Interviewer: The target is bacterial maleamate amidohydrolase, with this sequence: MKSSDVYQEKGFNKSFSLSAPFGLLLVDFCGAFVHGDALGGGNIAAAAARSVDLLRYARERCWPVAHAKIIFAMDKSDANVWAEKIPLLLTLTESNPEADFIRELQPAPDEFVVQKNVASAFWEGTLTGWLRYKHHVKTVVIAGCTTSGCVRASAVDAVSYGFRTVVITDCVGDRSIAAHEASLSDLKAKYSETLSISEFMSMTEATT

The starting minibinder is: MSRREEELLEEDEEVLRRAVRMFLEVARRNPRYISRRRARELYEMPSGEWEAYGFRRPRRRVREELEEAVEELLEILR

Folding the sequences together gives this model.
């Protein structure tokens, strides 16, 4: 029995309505994760490629869009326990072109950029205020990488701050397909709605 | 195959084409940013592992197109 079947049997997987206003959060689609050897892999590139359509969809509807990327200081003054666990993260600095967003997913001038040295895009920053108080967002739409890492951490934090969340299942990716699938199962069971891009677009078109 | 199923398949196929084009563009600009291993993963997706990556199986003509594009990518990365 797959973990999603156990969750259903135990009364998890309940749904909540997805309420406008919507905001889009793209997590960590930088060159190093999308096409780099050391930090990339799995279905991340496919998720980034499909997220181009999601980003266009959000922009056409004038939704607020936020983009998160990992940046450590060049002098490593902000290295932390996470960097001890994953020293490769310290290569992600402002001087490394591969730490920047891929060309196809560059922020527009009015879109929000989160620079972080932790997994969650919501940690100790201004993203929550920008979404909630500036833009009155009720539902955060999440795409990015990795499904088990920064995506999951950001989705959990968004829920903890009282946002409804939807993770777009074919716009998130991970180096391990097993980790990707397990994380989507956990997210669906406990924290988020989970919809493919086509299911999401159909739902939001019907309600607008 | 229904029209809806065909439309979803075409969407998947275009995403796969876009992924390969993204890698080609980076490789042409600066091949040091892409490894042959990452390029081969794109080849392996068209070759057989689509469902594990969340794709419907591309039609044969599209699979051949993608394989040719990945071979071009691997040549650039030599």
């Amino acid at each position: 029995m797959k973990s999603s079947d156990v969750y259903q049997e135990k009364g998890f997987n309940k749904s909540f309505s997805l309420s406008a206003p919507f905001g889009l959060l793209l997590v960590d689609f930088c060159g190093a994760f999308v096409h780099g050897d050391a930090l990339g892999g799995g279905n991340i590139a496919a998720a980034a490629a499909r997220s181009v359509d999601l980003l266009r969809y959000a922009r056409e509807r004038c939704w607020p869009v936020a983009h998160a990327k990992i940046i450590f200081a060049m002098d490593k003054s902000d290295a932390n326990v996470w960097a001890e666990k994953i020293p490769l993260l310290l290569t992600l600095t402002e001087s490394n072109p591969e730490a920047d967003f891929i060309r196809e997913l560059q922020p527009a001038p009015d879109e929000f950029v989160v620079q972080k040295n932790v997994a969650s895009a919501f940690w100790e920053g201004t993203l929550t205020g920008w979404l909630r108080y500036k833009h009155h967002v009720k539902t955060v739409v999440i795409a990015g990488c990795t499904t088990s890492g920064c995506v999951r951490a950001s989705a959990v934090d968004a829920v903890s701050y009282g946002f409804r969340t939807v993770v777009i299942t074919d716009c998130v990716g991970d180096r391990s397909i097993a980790a990707h699938e397990a994380s989507l199962s956990d997210l669906k069971a406990k924290y988020s709605e989970t919809l493919s891009i086509s299911e999401f677009m159909s739902m939001t078109e019907a309600t607008t | 195959m229904s029209r809806r199923e065909e439309e979803l398949l075409e969407e998947d196929e275009e995403v796969l084409r876009r992924a390969v084009r993204m890698f080609l563009e980076v490789a042409r600009r600066n091949p040091r940013y892409i490894s042959r291993r990452r390029a081969r993963e794109l080849y392996e997706m068209p070759s057989g592992e689509w469902e594990a990556y969340g794709f419907r199986r591309p039609r044969r003509r599209v699979r051949e197109e993608l394989e040719e594009a990945v071979e071009e990518l691997l040549e650039i990365l030599r």

All structures and binding effects discussed here are computed, not measured.

The first step pairs S35F with Y53E in the binder. What happens?

Designer: S35 hydrogen-bonds to the target's D37, and Y53, in helix 3, lies against the target's G42, N43 and I177. With both replaced, predicted affinity is far lower, and the binder can no longer be placed reliably. Either the lost hydrogen bond or the trade of a ring for a charge could be responsible. The starting design remains the reference, meaning the best so far.

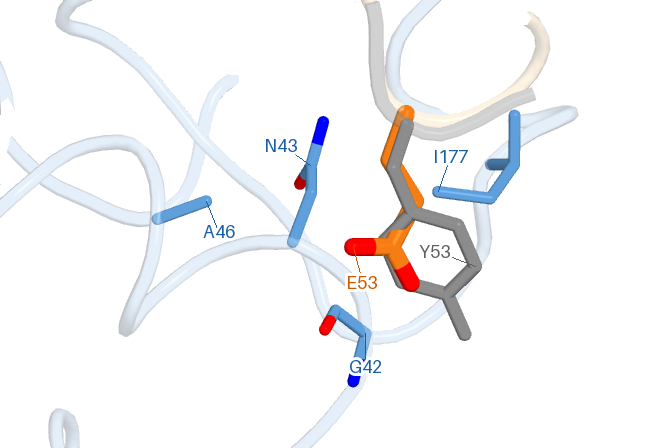
Y53E is overlaid on the starting pose, with the old side chain gray, the new one orange, and target residues G42, N43, A46 and I177 blue. In every panel, a dashed line is a polar contact in that particular model; the text goes by what most predictions agree on, which may be fewer bonds.

Interviewer: What about I34V, in the binder loop after helix 1?

Designer: I34 rests against the target's H35. Computed binding goes up, and this becomes the reference. Valine keeps the contact, while the backbones of binder Y33 and S35 gain hydrogen bonds to H35. The smaller side chain may let the loop settle closer, although binder R37 loses its salt bridge to target D37.

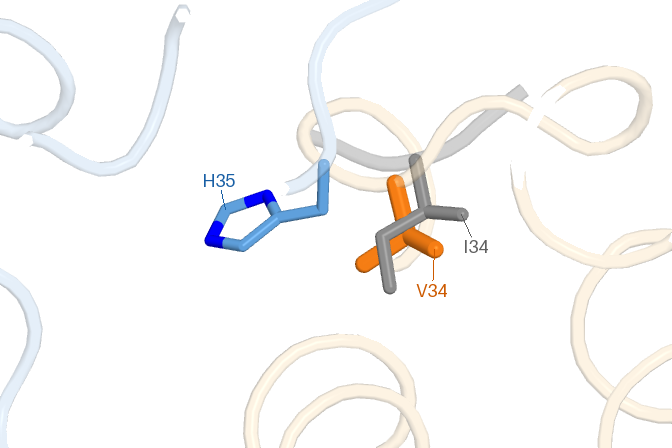
I34V is shown beside target H35.

Interviewer: How do F23Q and L42W fare together?

Designer: F23 sits against the target's H35 and A45, and L42 only grazes A45. The pair comes out far behind in the prediction. Tryptophan reaches target A46, but glutamine hardly meets H35, and the loop's new backbone hydrogen bonds disappear. Losing the phenyl ring is a plausible cause, though neither replacement is isolated.

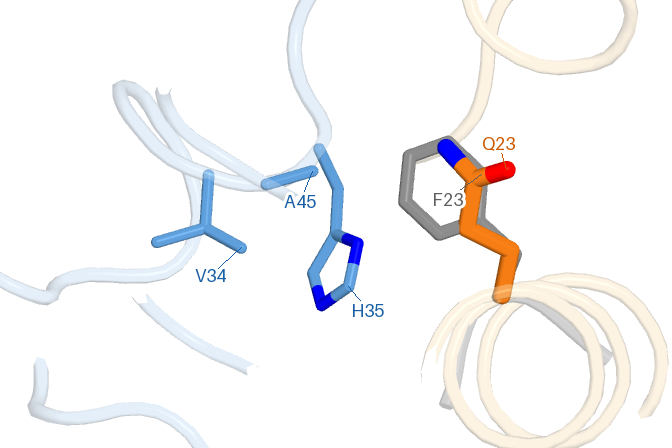
F23Q appears with target V34, H35 and A45.

Interviewer: And trimming the binder loop with Y33A?

Designer: Y33 touches the target's P97 and E98, and its backbone bonds to H35. Predicted affinity is about the same, so the reference keeps tyrosine. Alanine gives up only P97, which suggests that contact adds little.

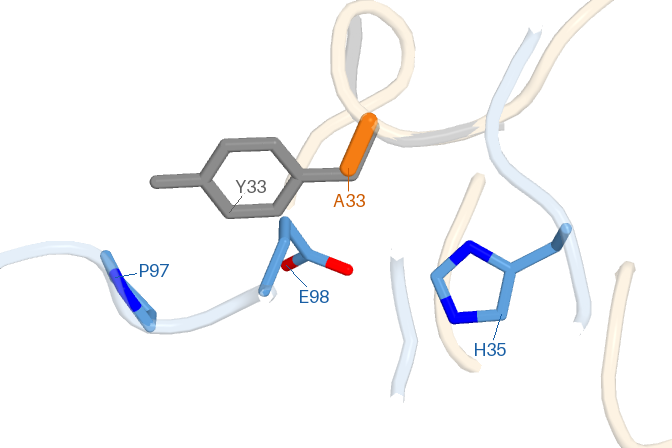
Y33A is drawn with target H35, P97 and E98.

Interviewer: What does A19S do in helix 1?

Designer: A19 lightly brushes the target's A45 and A49. Computed binding goes down. Serine makes the same faint contacts, and the salt bridge from binder R37 to target D37 returns. Perhaps a hydroxyl facing two methyl groups sheds water without finding a partner.

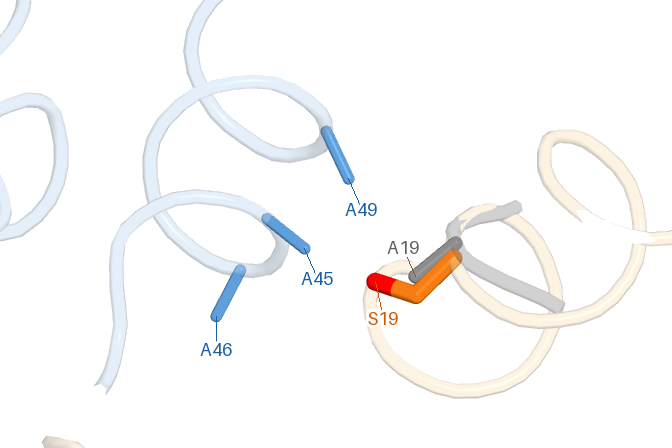
A19S faces target A45, A46 and A49.

Interviewer: One turn earlier, what about V15E?

Designer: V15 nestles against the target's A49 and R50. Predicted affinity is much lower, and no dependable bound arrangement emerges. Glutamate might seem a match for R50, but it probably spoils a nonpolar contact while bringing negative charge near target D53.

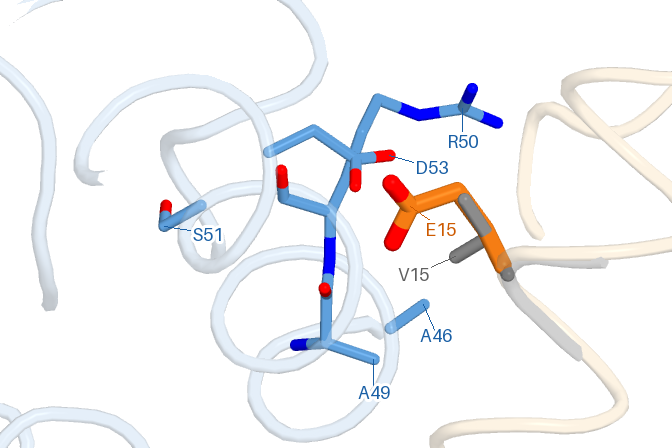
V15E is overlaid on the reference pose near target A49, R50 and D53.

Interviewer: The next step combines M22I and V26A. How does it compare?

Designer: M22 contacts the target's A49 and E104, and V26 meets its H35. The pair comes out ahead in the prediction and joins I34V in the reference. Those contacts persist, isoleucine adds target I102, and binder R29 now leans on target R103. A branched side chain with a smaller neighbor may seat the helix better, but the credit cannot be divided.

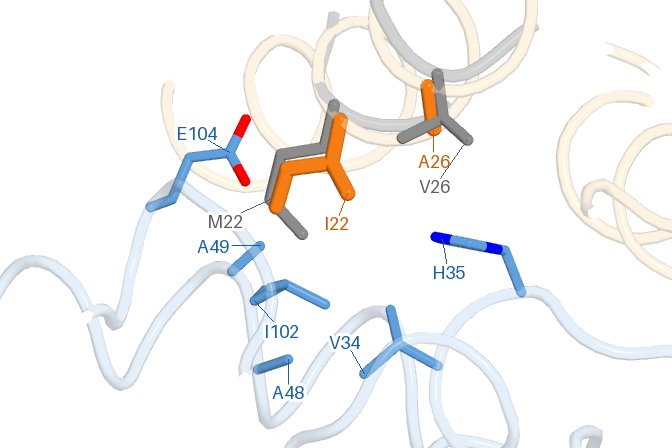
M22I and V26A are shown among target H35, A49, I102 and E104.

Interviewer: What does Y33A do on this new reference?

Designer: Tyrosine still lies against the target's P97 and E98. Computed binding is essentially unchanged, and the replacement is left out. Alanine again retains E98 and the backbone bond to target H35, an interaction that needs no ring.

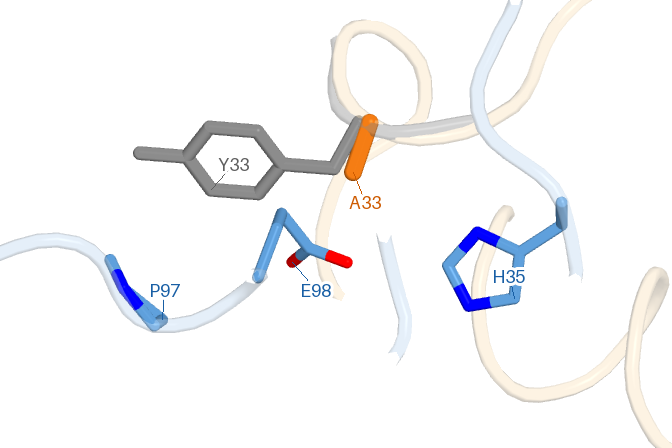
Y33A appears beside target H35, P97 and E98.

Interviewer: And E25D, in helix 1?

Designer: E25 sits near the target's E104, another negative charge. The variant draws level in the prediction and is not kept. Aspartate is shorter but remains close to E104, so any repulsion presumably persists.

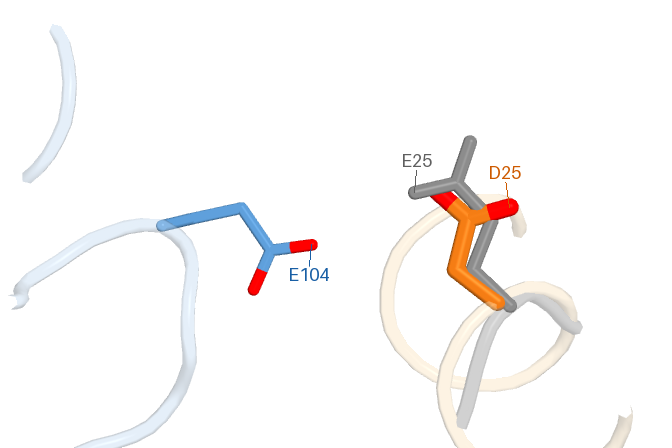
E25D is drawn with target E104.

Interviewer: Back at binder position 15, what happens with V15Y?

Designer: The valine contacts the target's A49 and R50. With tyrosine, predicted affinity is lower. It keeps R50 and gains a hydrogen bond to target D53, but loses A49. Together with V15E, this suggests that a compact nonpolar fit against A49 is worth more than an added polar group.

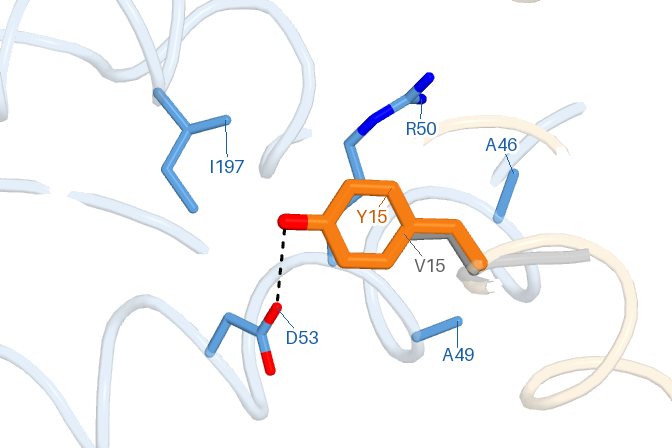
V15Y is shown with target A49, R50 and D53.

Interviewer: How about R18Y, on the same helix?

Designer: R18 forms a salt bridge with the target's D53, hydrogen-bonds to the A49 backbone and lies along A49 and V52, though near the positive R56. Computed binding goes down sharply. Tyrosine merely skims A49 and V52. Losing both polar links probably costs far more than any relief from charge repulsion returns.

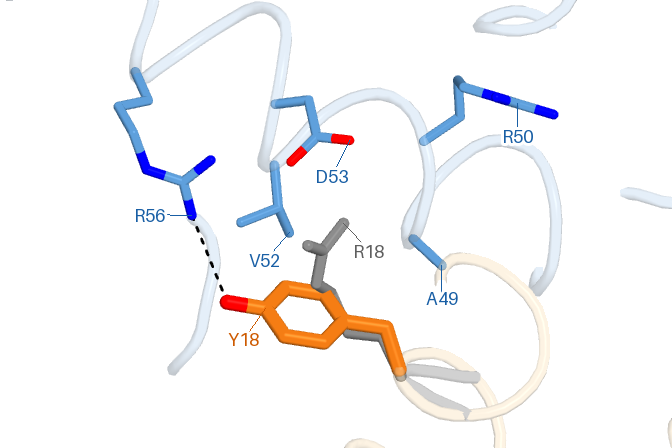
R18Y appears among target A49, V52, D53 and R56.

Interviewer: What does A52K change in helix 3?

Designer: A52 has only a glancing contact with the target's I177. Predicted affinity holds about steady, so alanine stays. Lysine touches I177 just as faintly, and its charge likely remains in solvent.

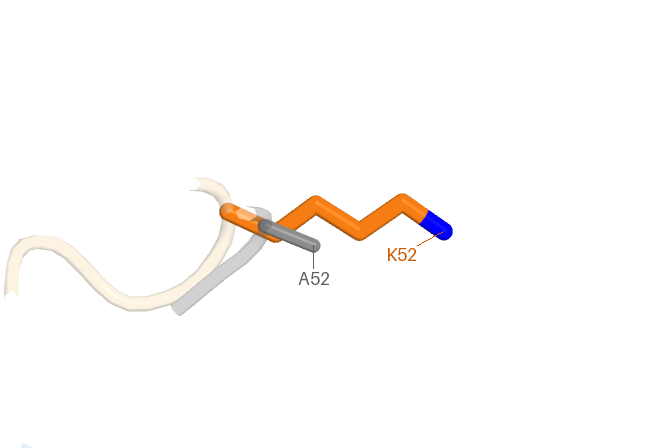
A52K is shown with no target residue close enough to draw.

Interviewer: And Y33L, in the binder loop?

Designer: The tyrosine meets the target's P97 and E98 and bonds through its backbone to H35. Leucine comes out behind in the prediction. It keeps E98 and the backbone bond and loses P97, just as alanine does without penalty, so the contacts do not explain this result.

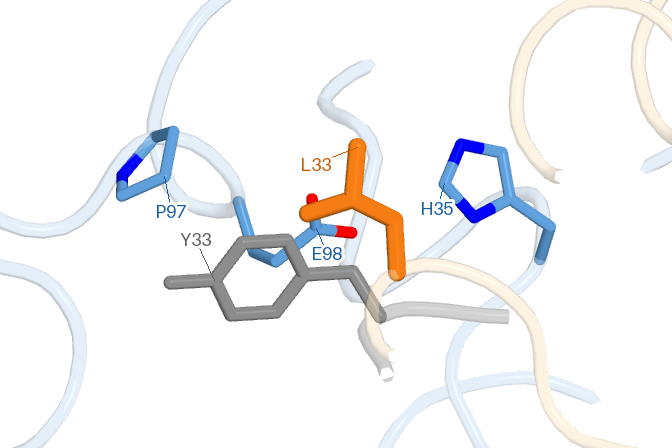
Y33L is drawn beside target H35, P97 and E98.

Interviewer: What follows from I22Y in the binder?

Designer: I22 fits against the target's A49, I102 and E104. Predicted affinity is far lower. Tyrosine reaches target V34 and hydrogen-bonds to H35, but leaves A49. Binder A26 also loses target H35, and binder R29 no longer rests on target R103. The ring may be too bulky for a space that accepts methionine or isoleucine.

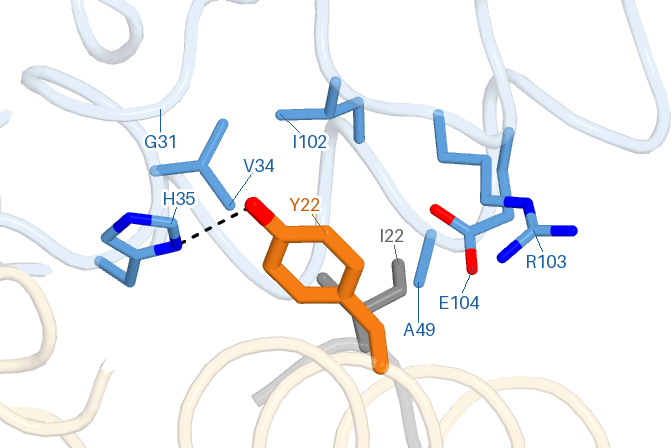
I22Y is shown among target V34, H35, A49, I102 and E104.

Interviewer: How does P46V, in helix 2, turn out?

Designer: P46 has no lasting contact with the target. Computed binding goes up, and the reference takes on this replacement. Valine has no lasting contact either, but binder R38 gains contacts with target H35 and G36 while losing a hydrogen bond to the D37 backbone. The effect seems indirect, perhaps because removing proline's backbone constraint lets the helix adjust.

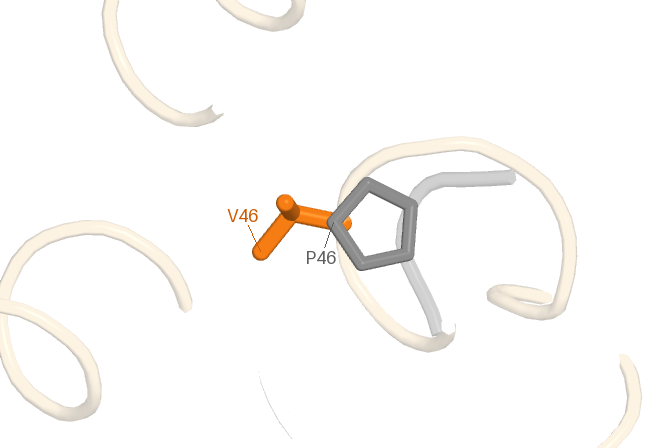
P46V appears with no target residue near enough to draw.

Interviewer: What if E25D and Y33A now come together?

Designer: E25 is still near the target's E104, and Y33 against its P97 and E98. The prediction shows little change, and neither is adopted. The like charges remain close, the P97 contact goes, and binder R38 lets go of target H35 and G36. That cautions against crediting those R38 contacts for the previous gain.

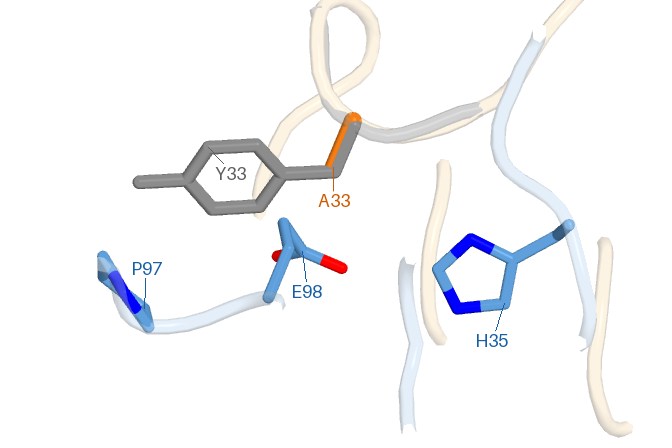
Y33A is shown with target H35, P97 and E98.

Interviewer: And removing a binder charge with E41Q?

Designer: E41 only just reaches the target's G41 and G42. Computed binding stays about where it is, and the reference stands. Glutamine makes the same marginal contacts, so the charge there seems unimportant.

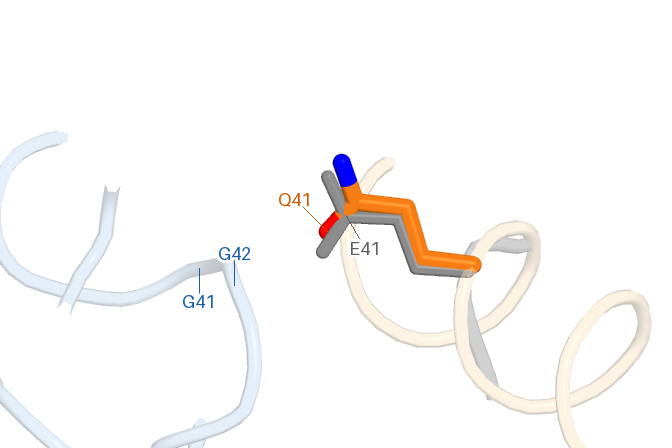
E41Q is drawn near target G41 and G42.

Interviewer: What about Y33A paired with S47T?

Designer: Y33 touches the target's P97 and E98, while S47, in helix 2, has no consistent target partner. Predicted affinity is about equal, so the pair is not retained. Alanine again keeps E98 and the backbone bond to target H35, and threonine finds no steady contact, which likely explains the indifference.

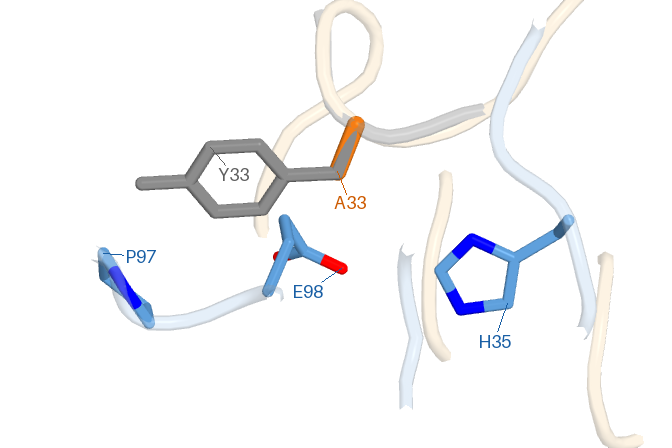
Y33A appears near target H35, P97 and E98.

Interviewer: Which design is best overall?

Designer: The one carrying M22I, V26A, I34V and P46V. Its predicted affinity is far higher than the start's, and its interface is modelled with confidence. Its sequence is: MSRREEELLEEDEEVLRRAVRIFLEAARRNPRYVSRRRARELYEMVSGEWEAYGFRRPRRRVREELEEAVEELLEILR

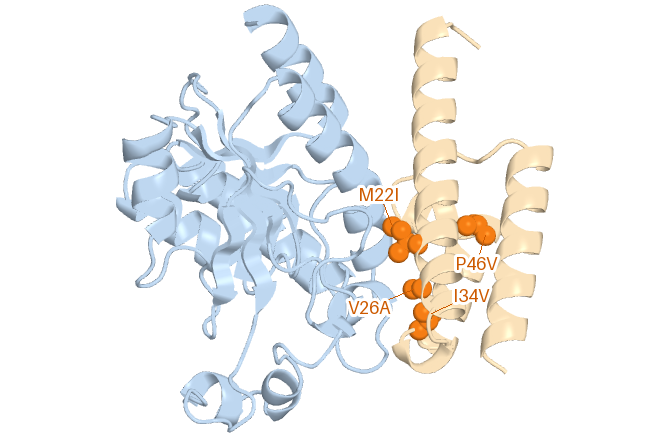
The whole final complex shows the target in pale blue, the binder in pale orange and the side chains that differ from the start as orange spheres.

Interviewer: So what does this target want from a binder?

Designer: The predictions favor a helix with a closely fitted nonpolar face. That means compact valine at binder position 15 against target A49 and R50, alanine at 19, and isoleucine at 22 paired with alanine at 26. Binder F23 lies against target V34, H35 and A45. Alongside that face they favor arginine at 18, which links to target D53 and the A49 backbone. Binder D12 also bridges to target R50, though its contribution is untested.

They also favor a loop whose backbone hydrogen-bonds to target H35, with valine at binder position 34, while binder R38 lies along target G36, G40 and G41. Binder F23, S35 and Y53 look worth keeping, although the evidence comes only from paired replacements. Away from the interface, valine is preferred to proline at binder position 46.

The predictions argue against glutamate at binder position 15, tyrosine at 15, 18 or 22, serine at 19 and leucine at 33, where tyrosine and alanine serve about equally. The replacements tried at 25, 41, 47 and 52 make little difference. On this surface, a new hydrogen bond does not appear to repay a lost fit against the target's A49.